Mutations in a minibinder against a PPPDE domain-containing protein

The target was a PPPDE domain-containing protein from Mesangiospermae.

Target sequence: MAAQNGGGGGGTPVVLNVYDLTPMNNYLYWFGLGIFHSGIEVHGMEYGFGAHEFPASGVFEVEPKSCPGFVYRRSVRMGTTNMSRAEFRSFIENLAGKYNGNTYHLISKNCNHFTDDVCKNLTSKPIPGWVNRLARLG

Starting binder sequence: SKELMEREKAILLELAPKYKEQVKEYVRRFAEEARREGREGEPNPFVYTQIQLYELVKAIVEAIVAAN

The two are predicted to dock like this:
């Protein structure tokens, strides 16, 4: 094992990619009701959670900043993780069991609850409060 | 202020049908692509999530417009 020295940036970056739902989101945001989608970028891919009709995982993988159907807004650097790609794959597969697509709920279990869960596990920090504020108000 | 709020309500009412049409077109195109590629029976979070979010946005806009 190589000695780690001066590695203040050790580990793999964890990035939250935040998207606007539609261009109309700016007007909803004015009312304090902006709706955002987010995905967690780690090891070169972005992971998100979405709804579908089947009792199967709603966790999906896309190229970073390229989630279909949403408008990329900005990224937030959440920190780093020491999980390897293999460890992360095991982690996300285990977590996906809690995130079946038919359990998606706009208020209690949406895409931002998933990214918050991942972020806490990887970095010990929650996602920024404004990302899921609407669900937290409801 | 109330004047700004009423102006923003009017903008939301103008934009909501445009958003509806955008979601319908996105859903149609994505479903057609899945059909062509033989993936119709597979979970599709990109389509269904957009439908759910549209319903939420619609409900929010209706609530904002109804508020006095």
């Amino acid at each position: 094992m190589a000695a780690q020295n001066g590695g203040g940036g050790g580990g793999t970056p964890v990035v939250l990619n935040v998207y606007d739902l539609t261009p109309m989101n700016n007007y909803l945001y004015w009312f304090g009701l902006g709706i955002f989608h987010s995905g967690i970028e780690v090891h070169g891919m972005e992971y998100g959670f979405g709804a579908h009709e089947f009792p199967a995982s709603g966790v999906f993988e896309v190229e970073p900043k390229s989630c279909p159907g949403f408008v990329y807004r900005r990224s937030v650097r959440m920190g780093t993780t020491n999980m390897s790609r293999a460890e992360f794959r095991s982690f996300i597969e285990n977590l996906a069991g809690k995130y079946n697509g038919n359990t998606y709920h706009l208020i209690s279990k949406n895409c931002n609850h998933f990214t918050d869960d991942v972020c806490k596990n990887l970095t010990s920090k929650p996602i920024p409060g404004w990302v899921n504020r609407l669900a937290r108000l409801g | 202020s109330k004047e700004l709020m009423e102006r923003e309500k009017a903008i939301l009412l103008e934009l909501a049908p445009k958003y509806k049409e955008q979601v319908k077109e996105y859903v149609r195109r994505f479903a057609e692509e899945a059909r062509r590629e033989g993936r119709e029976g597979e979970p599709n979070p990109f389509v269904y999530t957009q439908i759910q979010l549209y319903e939420l946005v619609k409900a929010i806009v209706e609530a904002i417009v109804a508020a006095n």

Every structure and binding outcome described here was computed, and none was measured.

The P43I variant was predicted to bind the target less well than the starting design, which remained the baseline. Pro43, in the loop before the binder's second helix, had rested against the rings of target His52 and Phe54. With isoleucine the binder could not be placed reliably on the target, so there were no new contacts from which to read a cause.

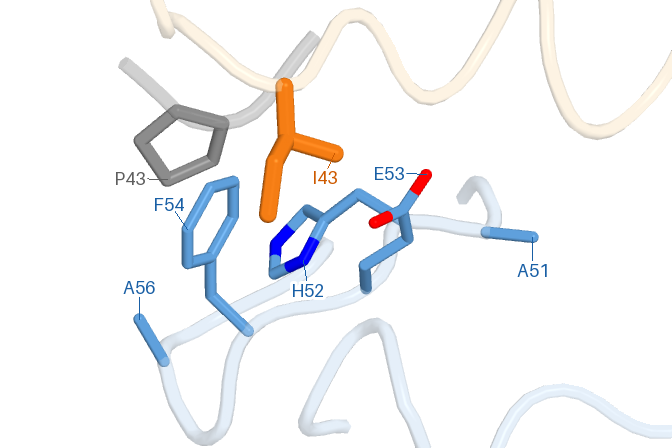
P43I, laid onto the earlier design's pose near target His52 and Phe54, with the old side chain gray, the new one orange and target residues blue. Only one of the repeated predictions is pictured each time, with dashes for its possible hydrogen bonds; some don't hold up in repeat predictions, and the text doesn't count them.

L4Y, early in the binder's first helix, gave a variant predicted to be on par with the baseline, and it was not kept. Leucine and tyrosine both lay against target Trp30. The aromatic ring and its hydroxyl found no additional partner.

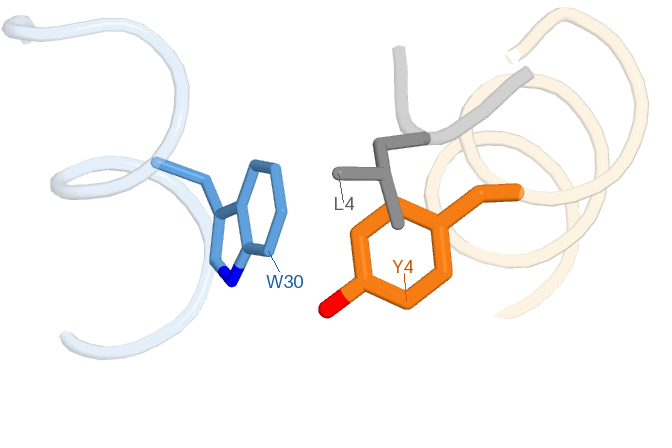
L4Y beside target Trp30.

According to the prediction, F46W made the binder worse at holding the target, and it was set aside. Phe46, in the binder's second helix, had occupied a nonpolar patch formed by target Phe60, Val62 and Pro68. The tryptophan variant yielded no dependable model of the complex, leaving the reason open.

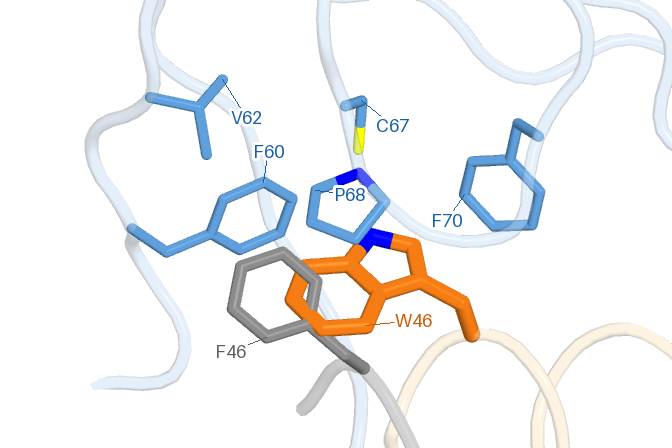
F46W among target Phe60, Val62, Cys67, Pro68 and Phe70.

The computed effect of E8R was improved engagement, and this variant became the baseline. In the first helix, arginine lay against target Trp30 and Phe31, as glutamate had. A positive guanidinium group generally suits aromatic faces better than a carboxylate does, which may explain the gain. Binder Ile11 also reached target Trp30 as binder Leu4 left it, while binder Leu56 and Ile60 lost touch with target Ile35 and Leu33, respectively.

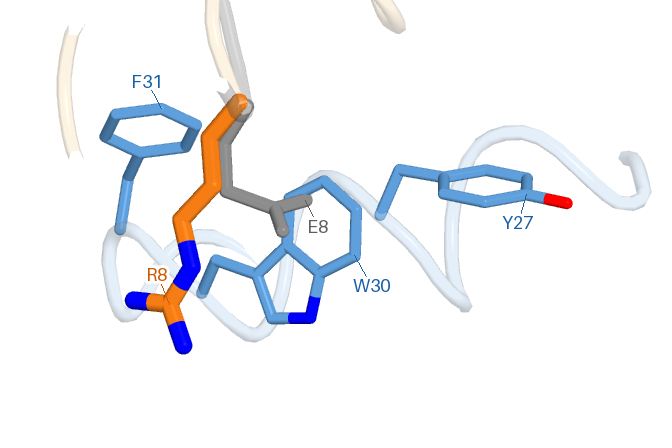
E8R with target Tyr27, Trp30 and Phe31.

With V57T, the modelled association seemed to deteriorate, so valine stayed. Val57 in the binder's second helix had touched target Leu21, whereas threonine met target Met24. The two side chains are similar in shape, suggesting that the cost came from placing a hydroxyl among nonpolar groups. New contacts elsewhere, including binder Tyr19 with target Pro23, did not compensate.

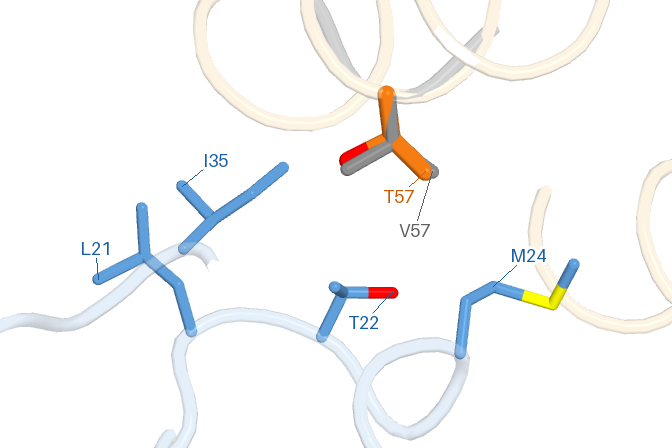
V57T near target Leu21, Thr22, Met24 and Ile35.

The P43V variant was predicted to bind about as well as the baseline and was not adopted. Valine preserved the loop's contacts with target His52 and Phe54. Elsewhere there were both gains and losses: binder Phe46, for example, exchanged target Val62 for Phe70. The proline ring was apparently dispensable when another compact, nonpolar residue replaced it.

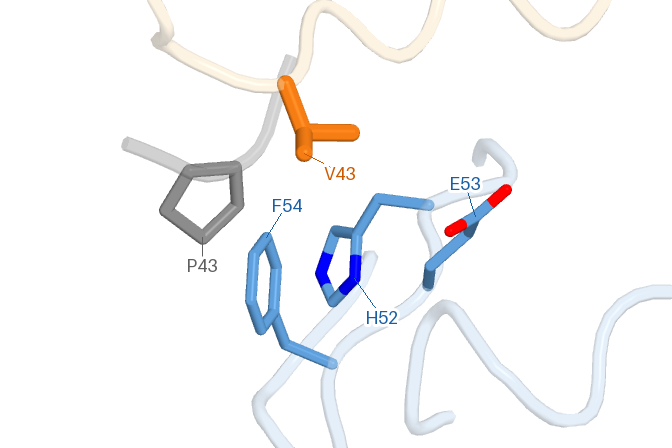
P43V beside target His52, Glu53 and Phe54.

Q50L gave what was expected to be a poorer binder than the baseline, and glutamine was retained. From the second helix, binder Gln50 had formed a hydrogen bond to the backbone of target Gly69. Leucine touched target Gly69 and Phe70 but could offer no such bond, a plausible reason for the decline. Binder Ile60 also parted from target Ile35.

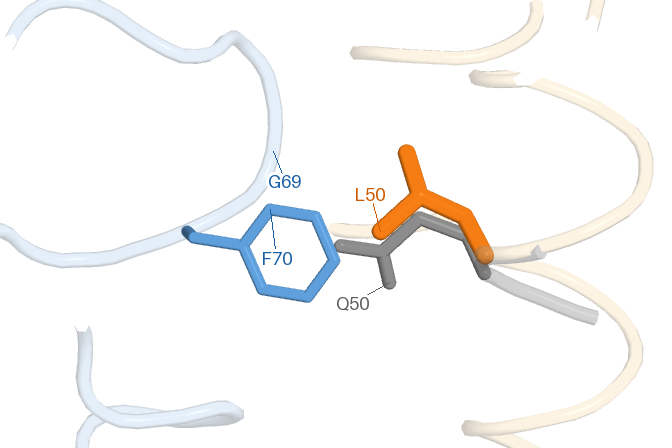
Q50L with target Gly69 and Phe70.

Tried again on the baseline carrying E8R, F46W made the binder no better or worse at holding the target in the prediction, and it was not kept. Tryptophan retained target Phe60, Val62 and Pro68 and added Cys67, while nearby contacts shifted, with binder Leu53 leaving target Phe70. The site could evidently accommodate the larger ring, so the earlier result was hard to blame on size alone.

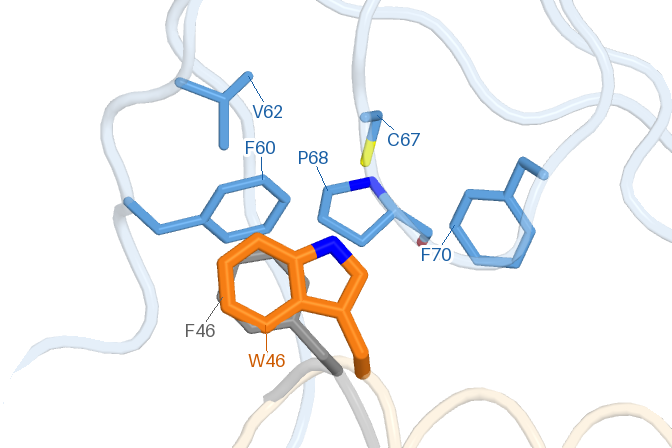
F46W with target Phe60, Val62, Cys67, Pro68 and Phe70.

Predicted engagement improved with L15E, which was carried forward. Glutamate in the first helix preserved leucine's packing against target Met24 and Tyr27 and added a hydrogen bond to that tyrosine. Its methylene groups probably supplied enough nonpolar surface while its carboxylate served as an acceptor. Among other shifts, binder Leu53 traded target Phe70 for Ile35, and binder Val57 reached target Thr22.

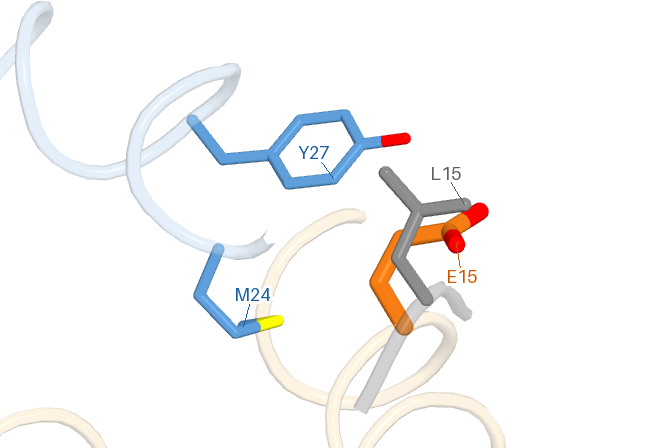
L15E beside target Met24 and Tyr27.

With Y48G, the computed association seemed to improve, and the variant became the baseline. Tyr48 in the binder's second helix had covered target Ala51, His52 and Glu53 and formed a hydrogen bond to that glutamate, whereas glycine only grazed target Ala51. These losses did not explain the gain. Removing the side chain may have let the binder settle differently, since binder Pro45 now met target His52 and binder Tyr19 formed a hydrogen bond to target Thr22, although other contacts disappeared.

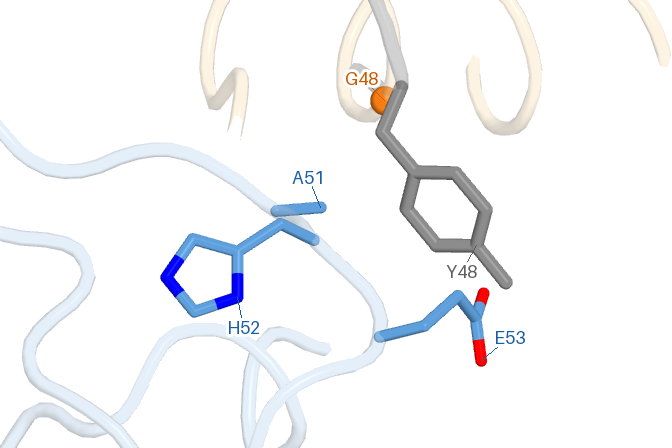
Y48G near target Ala51, His52 and Glu53.

The P43N variant was predicted to bind less well than the baseline and was dropped. Asparagine touched target His52 and Phe54 just as proline had, so the contacts alone offered no explanation. A polar amide may have suited those rings less well than the compact hydrocarbon of proline or valine.

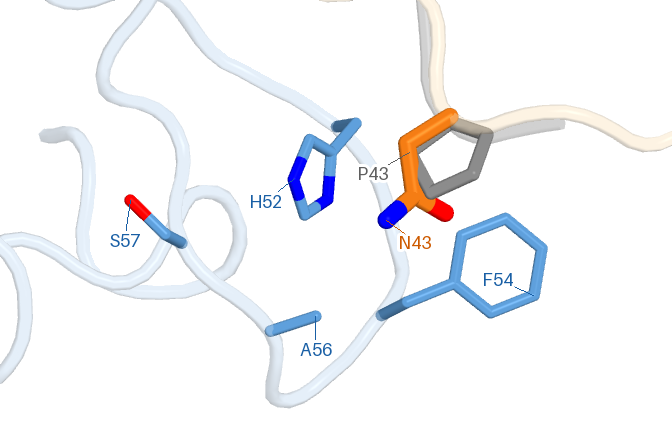
P43N with target His52, Phe54, Ala56 and Ser57.

L53V gave what was predicted to be a far better binder, and it entered the baseline. In the middle of the second helix, valine kept leucine's contacts with target Leu21 and Thr22 but gave up Ile35, which binder Leu56 took over. Binder Gln52 gained target Ala51 and Tyr104, while binder Pro45 left target His52. The shorter side chain may have allowed its neighbors on the helix to seat more closely.

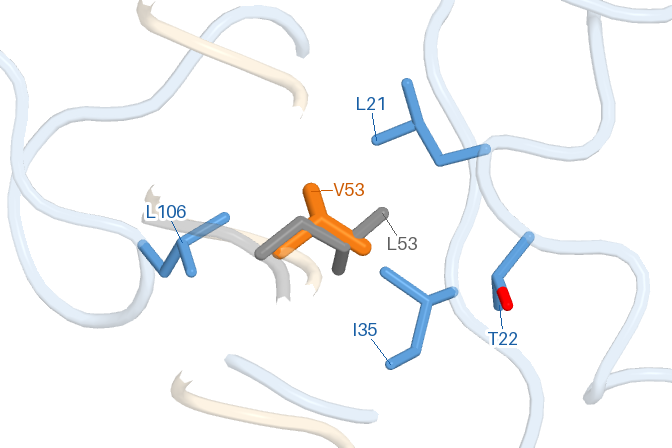
L53V among target Leu21, Thr22, Ile35 and Leu106.

According to the prediction, Q52R left the binder's hold on the target about the same, and glutamine stayed. Gln52 in the binder's second helix had lain against target Ala51, Tyr104 and Leu106. Arginine replaced the packing on target Tyr104 with a hydrogen bond to its backbone and formed a salt bridge with target Glu53. The cost of drawing charged groups out of water may have offset these bonds.

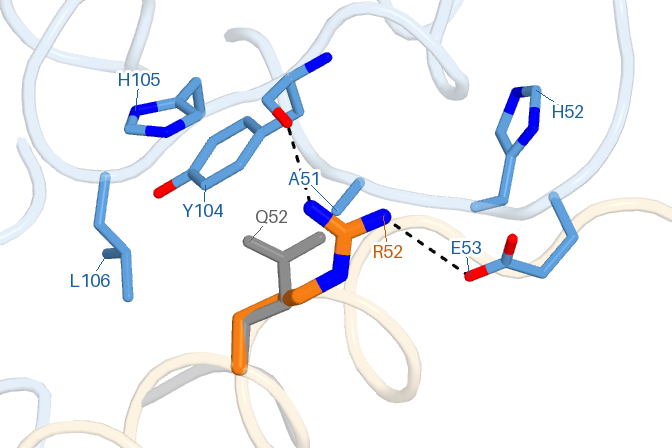
Q52R with target Ala51, Glu53, Tyr104 and Leu106.

Computed engagement after F46Y was comparable to that of the baseline, which was unchanged. Tyrosine kept target Phe60, Val62, Pro68 and Phe70 but lost Cys67, and binder Leu12 left target Tyr27. The added hydroxyl formed no hydrogen bond to the target, consistent with the ring doing most of the work.

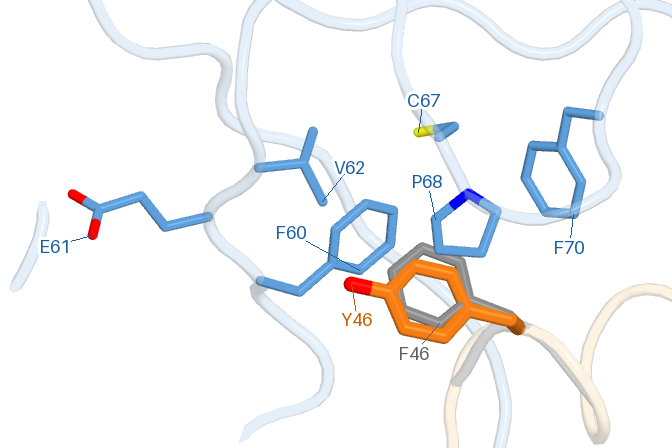
F46Y among target Phe60, Val62, Cys67, Pro68 and Phe70.

With I64L, the modelled association seemed to hold steady, and the mutation was not taken up. Near the end of the second helix, either isomer rested on target Phe31, suggesting that the position of the branch mattered little. Binder Leu12 again lost contact with target Tyr27.

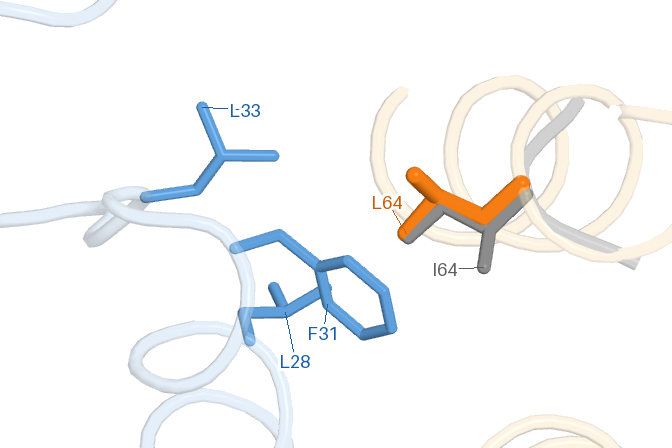
I64L near target Leu28, Phe31 and Leu33.

The G48A variant was expected to bind more weakly than the baseline, so glycine remained. The new methyl group made fuller contact with target Ala51, but binder Gln52 lost that same residue and binder Phe46 lost target Val62. Together with Y48G, this suggested that even a small side chain here interfered with the seating of the helix.

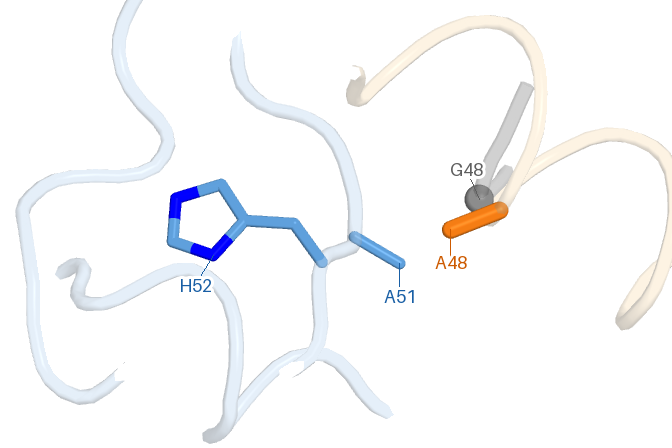
G48A beside target Ala51 and His52.

T49R produced a far poorer binder in the prediction and was rejected. Thr49 in the binder's second helix had touched target Leu21 and Phe70 and formed a hydrogen bond to the backbone of target Ala51. Arginine instead bonded to target His37 and the backbone of target Phe49, lying against target His37, Phe70 and Tyr104. Meanwhile binder Gln50 lost its hydrogen bond to the backbone of target Leu21, and binder Gln52 lost target Ala51 and Tyr104. The long, charged side chain apparently found its partners at its neighbors' expense.

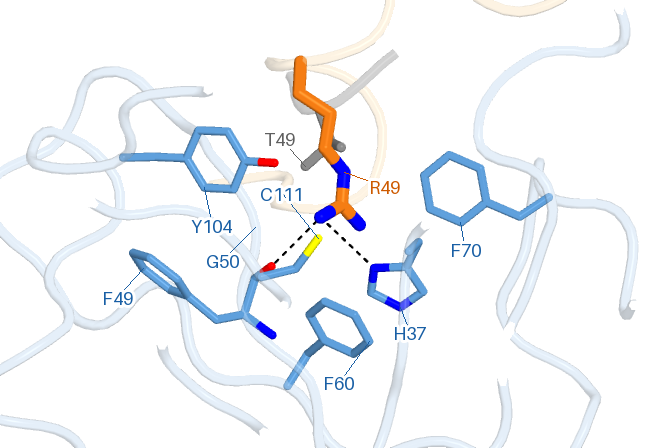
T49R among target His37, Phe49, Phe70 and Tyr104.

As modelled, I11V made the binder neither better nor worse at holding the target, and isoleucine was retained. Both residues reached from the first helix to target Tyr27 and Trp30. Neither the loss of a carbon nor the separation of binder Leu12 from target Tyr27 carried an evident cost.

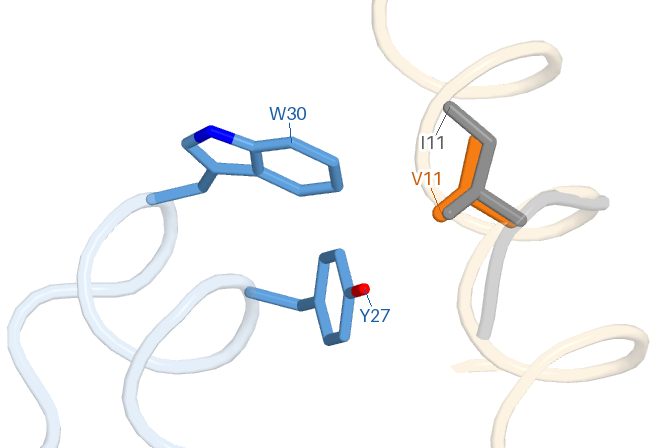
I11V with target Tyr27 and Trp30.

A16L left predicted engagement comparable to the baseline and was not kept. Alanine at this first-helix position only brushed target Met24, and leucine did no more. The added bulk apparently lay outside the interface.

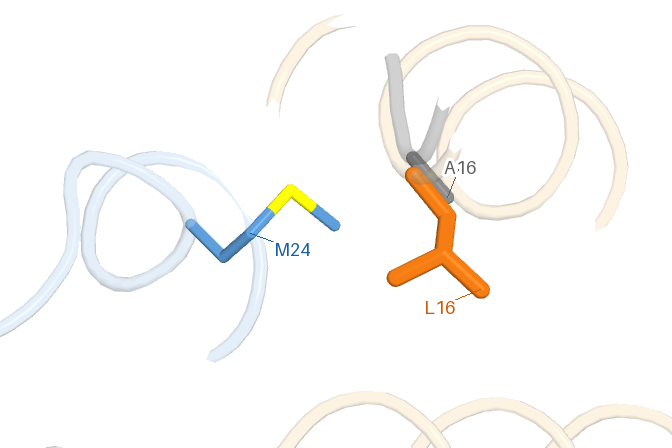
A16L near target Met24.

The best design overall combined E8R, L15E, Y48G and L53V. It was predicted to bind far better than the starting design, and its interface was modelled with confidence.

Final binder sequence: SKELMERRKAILLEEAPKYKEQVKEYVRRFAEEARREGREGEPNPFVGTQIQVYELVKAIVEAIVAAN

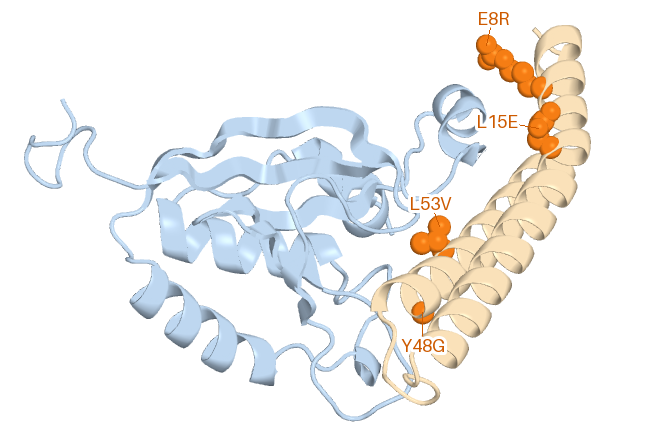
The whole final complex, with the target pale blue, the binder pale orange and the side chains that differ from the start as orange spheres.

The predictions favored a second helix with small residues at the heart of its contact face: glycine at binder position 48, threonine at 49 and valine at 53. Binder Thr49 and Gln50 formed hydrogen bonds to the target backbone, at Ala51 and Leu21 in the final model, while binder Gln52 and Leu56 lay against target Leu106. Binder position 57 favored nonpolar valine over threonine. An aromatic ring at binder position 46 covered the patch around target Phe60, with neither tyrosine nor tryptophan improving on phenylalanine, and proline or valine suited binder position 43.

Along the binder's first helix, the predictions favored arginine at position 8 beside target Trp30 and glutamate at 15 beside target Met24 and Tyr27. Binder Met5, Leu12, Tyr19, Tyr26 and Phe30 also contributed contacts but were never varied, and binder positions 4, 11, 16 and, in the second helix, 64 tolerated the mutations tried. The changes to avoid, by these predictions, were added bulk at binder positions 48, 49 and 53, loss of the hydrogen-bonding side chain at 50, a hydroxyl at 57, and isoleucine or asparagine at 43.